The target is a YbjN domain-containing protein from Treponema.

Target sequence: MFLFSVFNAFAEDLQSSNISAKTLLKLLNSDYAGSAIIDEDGDIKIKDDGLSLYVEVDDKRDVLKFYAIWKKSDTISSARLFKILNQWNTDTIFTTVFSYEDCIYLNYFLCTDGGINSDNFNGTLDWLFSIMSGFDEYLEGEDAI

Starting binder sequence: DKEELRRKLDAAADDLEELERIAEEYARENGISPRRMRYFDRLLERARERGSASGAYQAAYATFGF

Co-folded model of the target and the binder:
């Protein structure tokens, strides 16, 4: 009896009850799998080209939280920082950016009620890294980090 | 400029090949950093693999904003 390998791009479905950091780690494609770990908080940390993205599983609220963190520069004023972050939020979809204490955050939330699809999960990562790379340069250009 | 980019992409409608051409030309003309180019290329490759015109449109949006 042959087991036929299927080499098409069929996505894998993961039901809500089976979503965990470990099962999500297995869904990562080759762009992310080699640099991803589960950190001390149980979050997935994905490093790529100097950018780090975290994925937190919130199974009580059926949500994946994607987030990134930058350390705020000592030189930017709070008023200026608020303006540039608000401008970014106005010009960009998918993510919300904000400052809290000494850090700047980028967040995205994905509802997992009804399950998730591996193409959806990896596609979300592709979008977020693209957006993060632009946001990182935006913050650098504004001396915010 | 970004308004012109949006108009060209809108006019290309569901033509994946044309959307890719417009987006790639804009990226080249604007000299984005190597890191941003790599993520842009990743998004375009995904769109191409799926035959997704909306994916190509969104690659431009995620990279440049408009």
């Amino acid at each position: 009896m042959f087991l036929f390998s299927v080499f098409n791009a069929f996505a894998e479905d993961l039901q809500s009850s089976n979503i965990s950091a470990k099962t999500l780690l297995k869904l990562l494609n080759s762009d992310y799998a080699g640099s991803a770990i589960i950190d001390e908080d149980g979050d997935i940390k994905i490093k790529d080209d100097g950018l780090s993205l975290y994925v937190e599983v919130d199974d009580k609220r059926d949500v994946l939280k994607f987030y990134a963190i930058w350390k705020k520069s000592d030189t930017i004023s709070s008023a200026r920082l608020f303006k540039i972050l608000n401008q970014w939020n106005t010009d960009t979809i998918f993510t919300t950016v904000f400052s809290y204490e000494d850090c700047i955050y980028l967040n995205y939330f994905l509802c997992t009620d009804g399950g998730i699809n591996s193409d959806n999960f990896n596609g979300t990562l592709d979008w977020l890294f693209s957006i993060m790379s632009g946001f990182d340069e935006y913050l650098e250009g504004e001396d915010a980090i | 400029d970004k308004e012109e980019l949006r108009r060209k992409l809108d006019a290309a409608a569901d033509d994946l090949e044309e959307l890719e051409r417009i987006a790639e030309e804009y990226a080249r003309e604007n000299g984005i950093s190597p890191r941003r180019m790599r993520y842009f290329d990743r998004l375009l490759e995904r769109a191409r693999e799926r035959g997704s015109a909306s994916g190509a449109y969104q690659a431009a949006y995620a990279t440049f904003g408009f």

All structures and binding effects described here are computational predictions, with no experimental measurement behind them.

The first candidate has leucine in place of Tyr39 and lysine in place of Arg50 in the binder, a pair predicted to be strongly deleterious. No reliable bound arrangement emerges. Arg50 has no stable contact to lose, whereas Tyr39, on the binder's third helix, hydrogen-bonds to the side chain and backbone of target Asp48 and lies against target Leu51, Phe129, Ser130 and Ser133. Losing the tyrosine is the likelier cause.

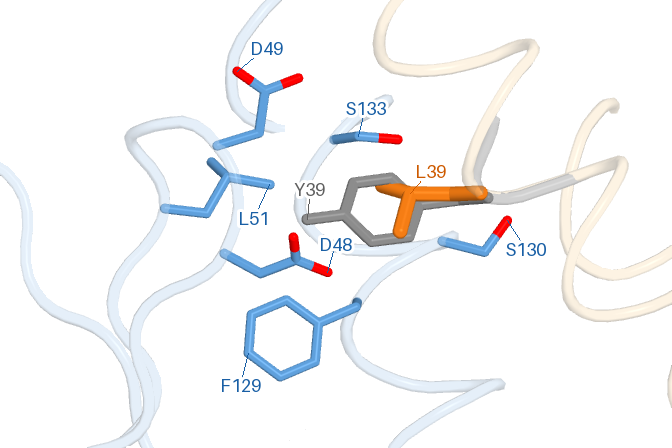
Leucine in place of binder Tyr39 near target Asp48, Leu51 and Phe129, with the old side chain gray, the new one orange and target residues blue. Only one of the repeated predictions is pictured each time, with dashes for its possible hydrogen bonds; some don't hold up in repeat predictions, and the text doesn't count them.

Lysine in place of Arg46, with arginine in place of Ala62, is predicted to be deleterious. The lysine preserves salt bridges to target Asp31 and Asp126. Arg62, on the fourth helix, still touches target Trp127 and reaches target Ile93, which binder Tyr61 loses. A long, charged side chain may suit this hydrophobic patch poorly.

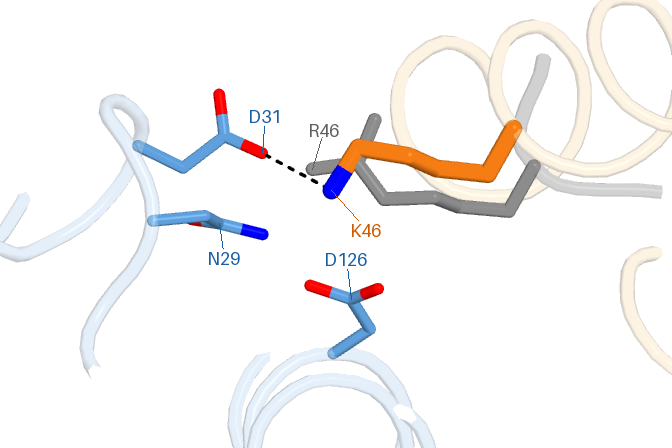
Lysine in place of binder Arg46, near target Asp31 and Asp126.

Glutamate in place of Arg35, methionine in place of Arg36 and lysine in place of Arg38 are together predicted to be severely deleterious. The complex cannot be modelled with confidence. In the parent sequence these arginines pair with target Asp136, Glu137 and Asp48/Asp49, respectively, so removing positive charge and adding negative charge probably works against this acidic surface.

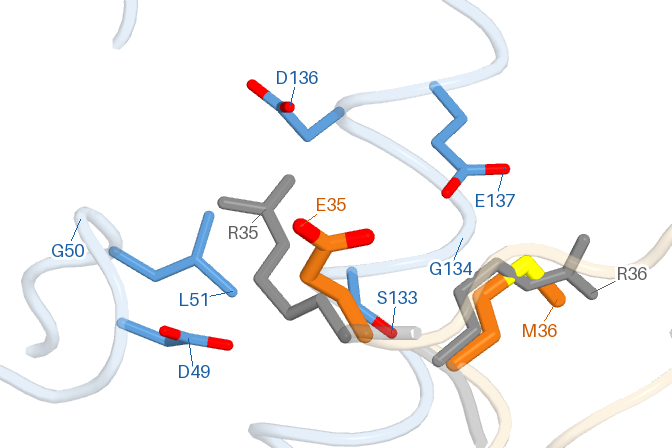
Glutamate and methionine in place of binder Arg35 and Arg36, near target Asp49, Asp136 and Glu137.

With glutamate in place of Ala11, proline in place of Ala13 and alanine in place of Ser54, the predicted effect is neutral. None of these positions engages the target before or after, although binder Arg36 loses its salt bridge to target Glu137. The parent sequence stays unchanged.

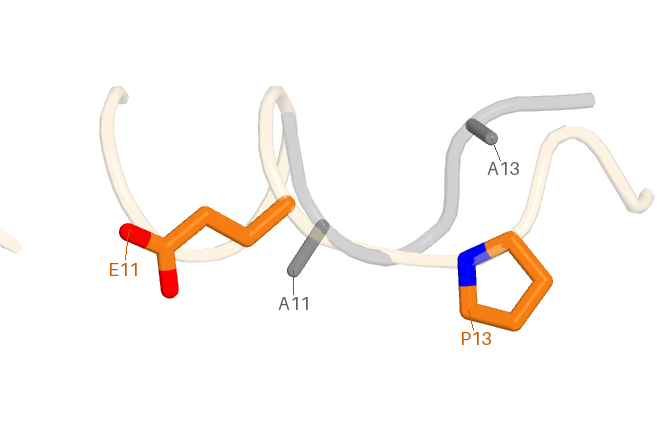
Glutamate and proline in place of binder Ala11 and Ala13, with no target residue close enough to draw.

Another candidate combines glutamate in place of Arg35 with asparagine in place of both Arg50 and Ala62, and is predicted to be deleterious. Position 35 gives up its salt bridge to target Asp136 and its hydrogen bond to the backbone of target Asp49, and now holds a negative charge beside Asp49. Repulsion is a plausible cause. Asn50 makes no lasting contact, and Asn62 remains against target Trp127.

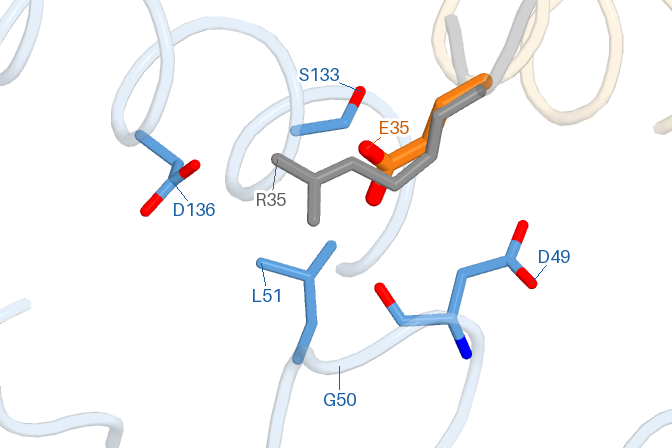
Glutamate in place of binder Arg35, near target Asp49, Ser133 and Asp136.

Methionine in place of Tyr39 and histidine in place of Leu43 are jointly predicted to be deleterious. His43 keeps the leucine's contacts and adds a hydrogen bond to target Ser130. Met39, however, cannot reproduce the tyrosine's hydrogen bonds and touches only target Asp48 and Phe129, which probably outweighs that gain.

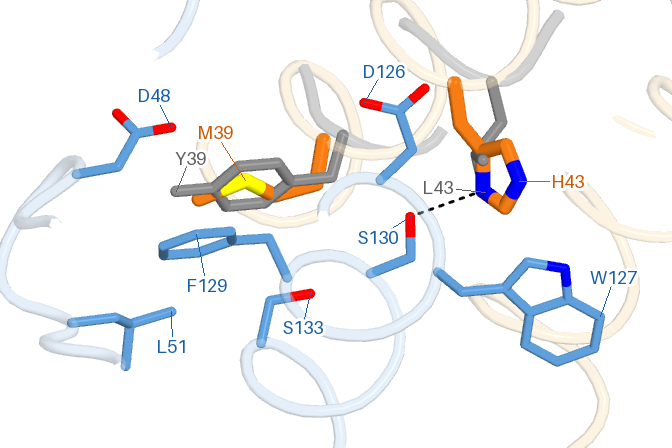
Methionine and histidine in place of binder Tyr39 and Leu43, near target Asp48, Trp127, Phe129 and Ser130.

Valine in place of Ala62, with asparagine in place of Gly65, is predicted to be beneficial. The alanine touches only target Trp127, while the valine also reaches target Ile131, suggesting a better fit to the hydrophobic surface. Asn65, in the terminal loop, just grazes target Asp91 and Thr92. Both mutations enter the parent sequence.

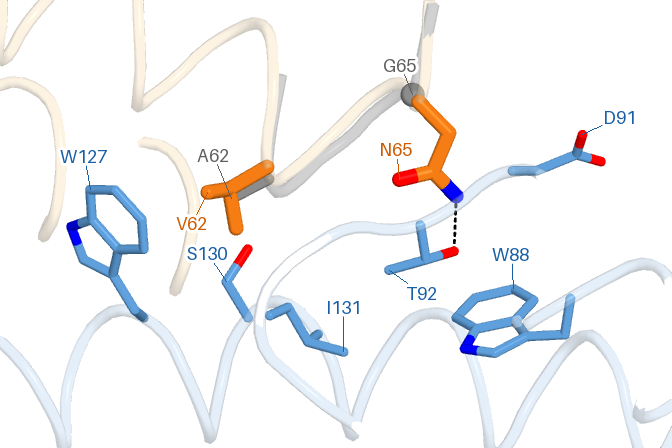
Valine and asparagine in place of binder Ala62 and Gly65, near target Asp91, Thr92, Trp127 and Ile131.

A candidate with histidine in place of Arg38, phenylalanine in place of Tyr39 and leucine in place of Tyr61 is predicted to be strongly deleterious. His38 trades a salt bridge to target Asp49 for a hydrogen bond to target Asp48. Phe39 preserves the ring's packing but has no hydroxyl to offer Asp48, and Leu61 loses hold of target Ile93. Any of these losses could contribute.

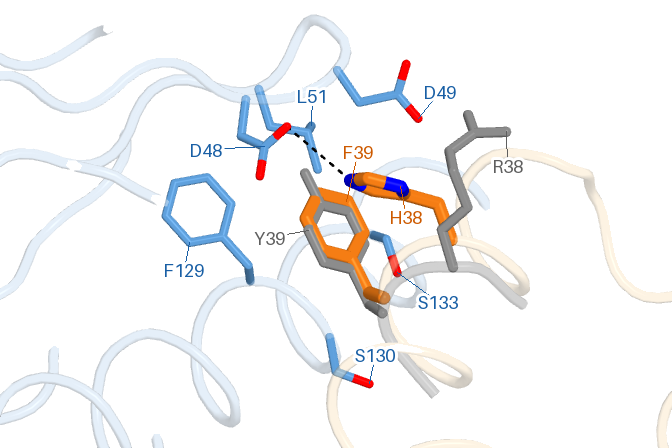
Phenylalanine and histidine in place of binder Tyr39 and Arg38, near target Asp48, Asp49 and Phe129.

For tyrosine in place of Ser33 and asparagine in place of Arg50, the prediction is strongly deleterious. Ser33, in the loop before the third helix, hydrogen-bonds to target Glu137, whereas the tyrosine merely rests against it. Arg50 forms a salt bridge to target Asp119 in the current parent sequence, and asparagine loses it. Both polar links may matter, even though binder Arg36 and Arg46 pick up those acidic partners.

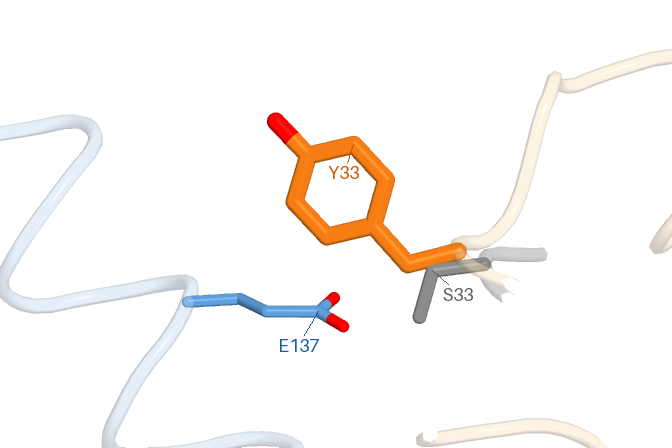
Tyrosine in place of binder Ser33, beside target Glu137.

Alanine in place of Val62, together with leucine in place of Phe66, is predicted to be deleterious. The contact with target Ile131 disappears, while position 66, previously without a stable partner, only brushes target Asp91. Since Asn65 is still present, this supports a role for valine in the earlier gain, though the second mutation prevents a clean test.

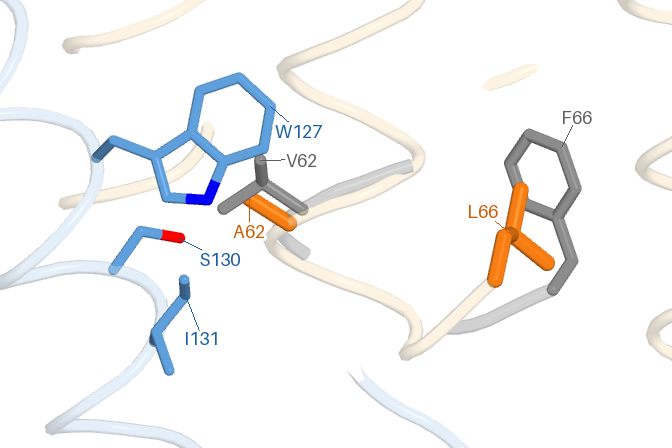
Alanine and leucine in place of binder Val62 and Phe66, with target Trp127, Ser130 and Ile131.

Lysine in place of Arg38 and leucine in place of Gln58 make a combination predicted to be beneficial. Lys38 pairs with both target Asp48 and Asp49, where the parent's arginine reaches only Asp49. Leu58 keeps the glutamine's contact with target Trp127 and adds target Phe94, aromatic neighbours well suited to a nonpolar side chain. Either mutation may be responsible, and both are carried forward.

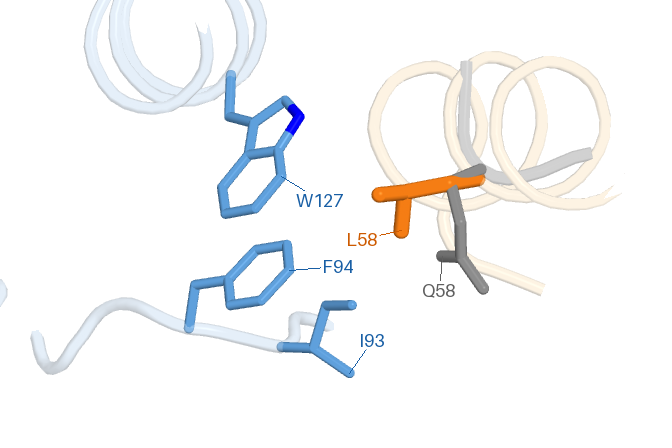
Leucine in place of binder Gln58, near target Ile93, Phe94 and Trp127.

The next candidate carries leucine in place of Glu24, asparagine in place of Leu43 and methionine in place of Tyr61; its predicted effect is beneficial. Asn43 gives up contact with target Trp127 but hydrogen-bonds to the backbone of target Asp126. Met61 lies against target Ile93 as the tyrosine does, and position 24, on the second helix, stays clear of the target. The new hydrogen bond is an appealing but unproven explanation. All three mutations join the parent sequence.

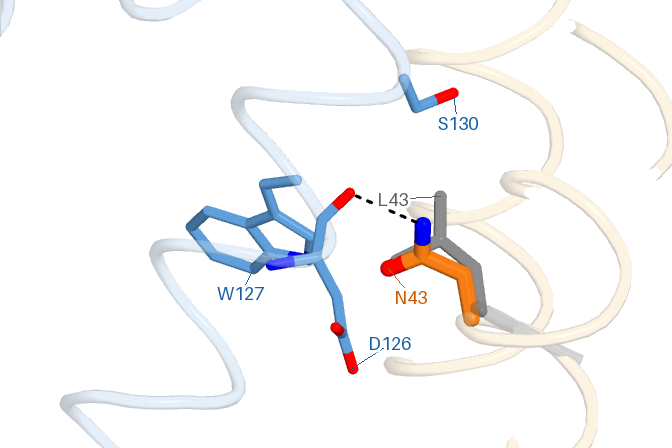
Asparagine in place of binder Leu43, near target Asp126, Trp127 and Ser130.

Histidine in place of Tyr39, with valine in place of Asn43, is predicted to be markedly deleterious. The shorter His39 loses the hydrogen bonds to target Asp48 and the contacts with target Leu51 and Ser133. Val43 touches target Trp127 but cannot hydrogen-bond to the backbone of target Asp126. Nonpolar contact apparently fails to make up for these losses.

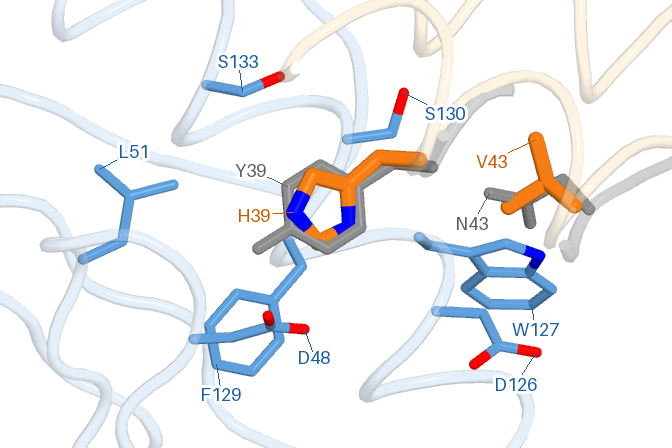
Histidine and valine in place of binder Tyr39 and Asn43, near target Asp48, Asp126, Trp127 and Phe129.

When histidine in place of Tyr39 comes with glycine in place of Phe66, the prediction is again strongly deleterious. His39 touches only target Phe129 and Ser130. Gly66 lacks the backbone hydrogen bond that Phe66 now makes to target Ile93, perhaps because glycine loosens the tail. With Asn43 intact here, suspicion falls further on the missing tyrosine.

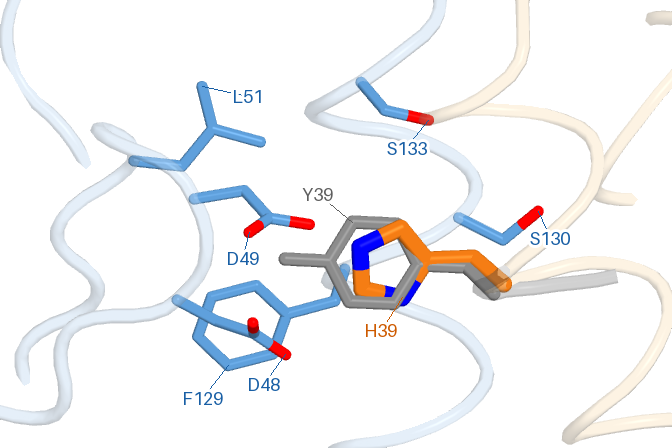
Histidine in place of binder Tyr39, near target Asp48, Phe129 and Ser130.

Arginine in place of Tyr39, alanine in place of Asn43 and leucine in place of Phe66 are collectively predicted to be severely deleterious. No dependable binding mode is found. The parent sequence uses these positions to hydrogen-bond with target Asp48, Asp126 and Ile93, so several attachment points are altered at once.

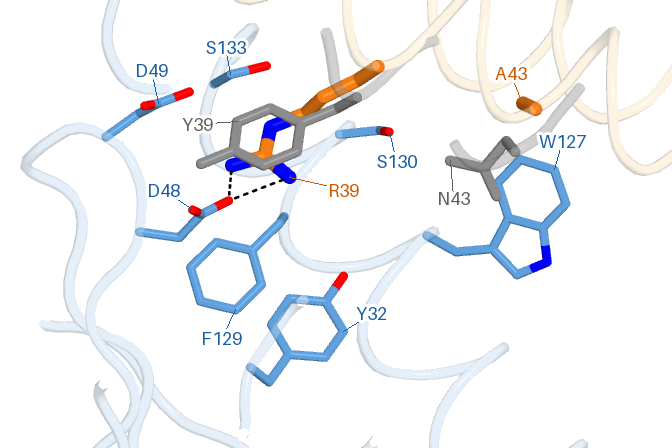
Arginine and alanine in place of binder Tyr39 and Asn43, near target Asp48, Trp127 and Phe129.

A further candidate has proline in place of Arg36, phenylalanine in place of Tyr39 and glutamine in place of Asn43. It is predicted to be strongly deleterious, and its placement on the target is uncertain. Proline removes the charge that pairs with target Glu137 and may distort the third helix. Phenylalanine lacks the hydroxyl, and glutamine may be too long to copy the asparagine's hydrogen bond.

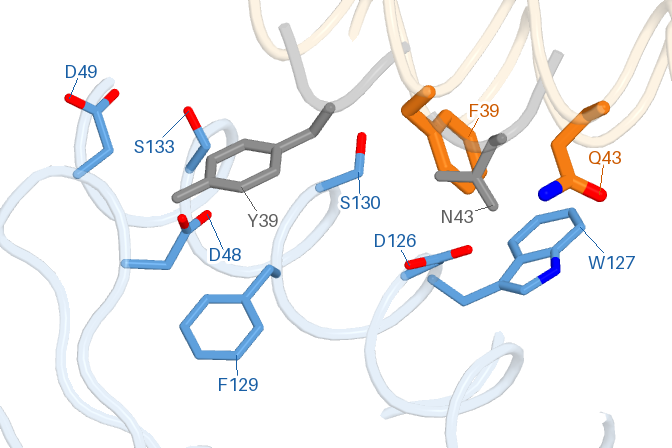
Phenylalanine and glutamine in place of binder Tyr39 and Asn43, near target Asp48, Asp126 and Phe129.

Tyrosine in place of Met61 and lysine in place of Asn65 are predicted to be deleterious as a pair. Their own contacts do not explain this: Tyr61 still meets target Ile93, and Lys65 keeps target Trp88 while adding target Thr92. Nearby, binder Phe66 loses its backbone hydrogen bond and binder Val62 leaves target Ser130, so the binder's end may sit less well.

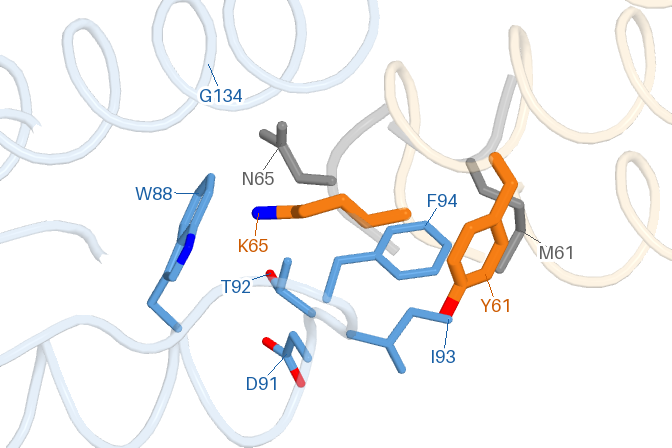
Lysine and tyrosine in place of binder Asn65 and Met61, near target Trp88, Thr92 and Ile93.

With arginine in place of Tyr39 and valine in place of Arg50, the predicted effect is severely deleterious, and no convincing complex forms. Valine cannot keep the salt bridge to target Asp119. Arginine could in principle pair with target Asp48, but probably cannot fill the space beside target Leu51 and Phe129 as the aromatic ring does.

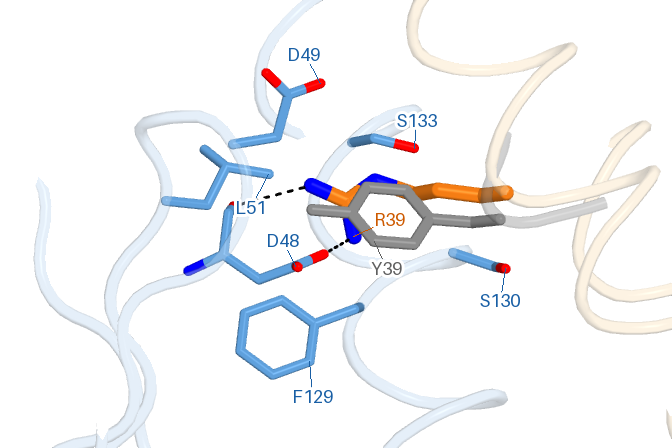
Arginine in place of binder Tyr39, near target Asp48, Leu51 and Phe129.

Glutamate in place of Lys38, with histidine in place of Arg46, is predicted to be strongly deleterious. Glu38 forfeits the salt bridges to target Asp48 and Asp49 and sets a like charge beside Asp49. His46 hydrogen-bonds to target Asp31 and Asp126, but lacks the arginine's salt bridge to Asp126 and its reach to target Asp119, Asn122 and Gly123. Both mutations plausibly weaken the charge match.

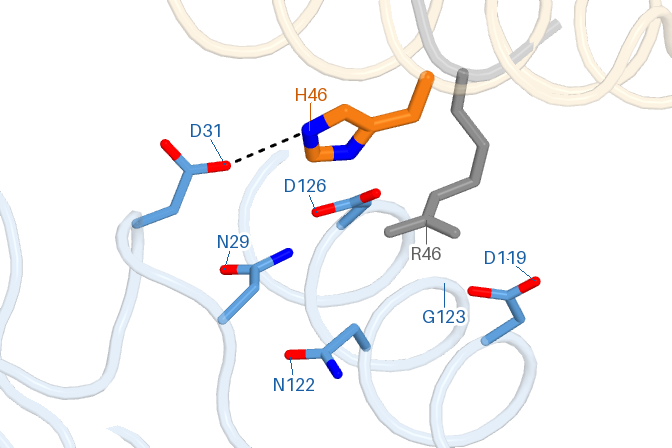
Histidine in place of binder Arg46, near target Asp31, Asp119 and Asp126.

The best design overall is the candidate that introduces Leu24, Asn43 and Met61, while inheriting Lys38, Leu58, Val62 and Asn65. It is predicted to bind far better than the starting design, with a confidently modelled interface.

Final binder sequence: DKEELRRKLDAAADDLEELERIALEYARENGISPRRMKYFDRNLERARERGSASGAYLAAMVTFNF

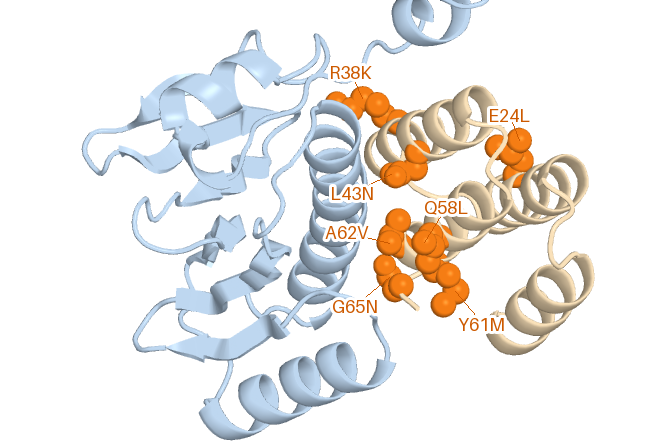
The whole final complex, with the target pale blue, the binder pale orange and side chains that differ from the start shown as orange spheres.

For this target, the predictions favor a positively charged third helix built around binder Tyr39, whose ring lies against target Leu51 and Phe129 while its hydroxyl engages target Asp48. Every candidate replacing it fares worse, though none changes it alone. Around it, binder Arg35, Arg36, Lys38, Arg42, Arg46 and Arg50 meet the target's acidic Asp136, Glu137, Asp48/Asp49, Asp31/Asp48, Asp126 and Asp119, respectively. Small polar side chains, binder Ser33 and Asn43, add hydrogen bonds to target Glu137 and the backbone of target Asp126.

On the fourth helix, the predictions favor moderately sized nonpolar residues: binder Leu58, Met61 and Val62 cover target Ile93, Phe94, Trp127 and Ile131. Beyond them, binder Thr63 hydrogen-bonds to target Ser130, binder Asn65 rests on target Trp88, and the backbone of binder Phe66 pairs with that of target Ile93. As far as these combined mutations allow a judgement, the changes to avoid in the binder are replacing Tyr39, putting acidic residues at 35 or 38, removing the positive charge at 36, 46 or 50, and placing polar or charged side chains at 62.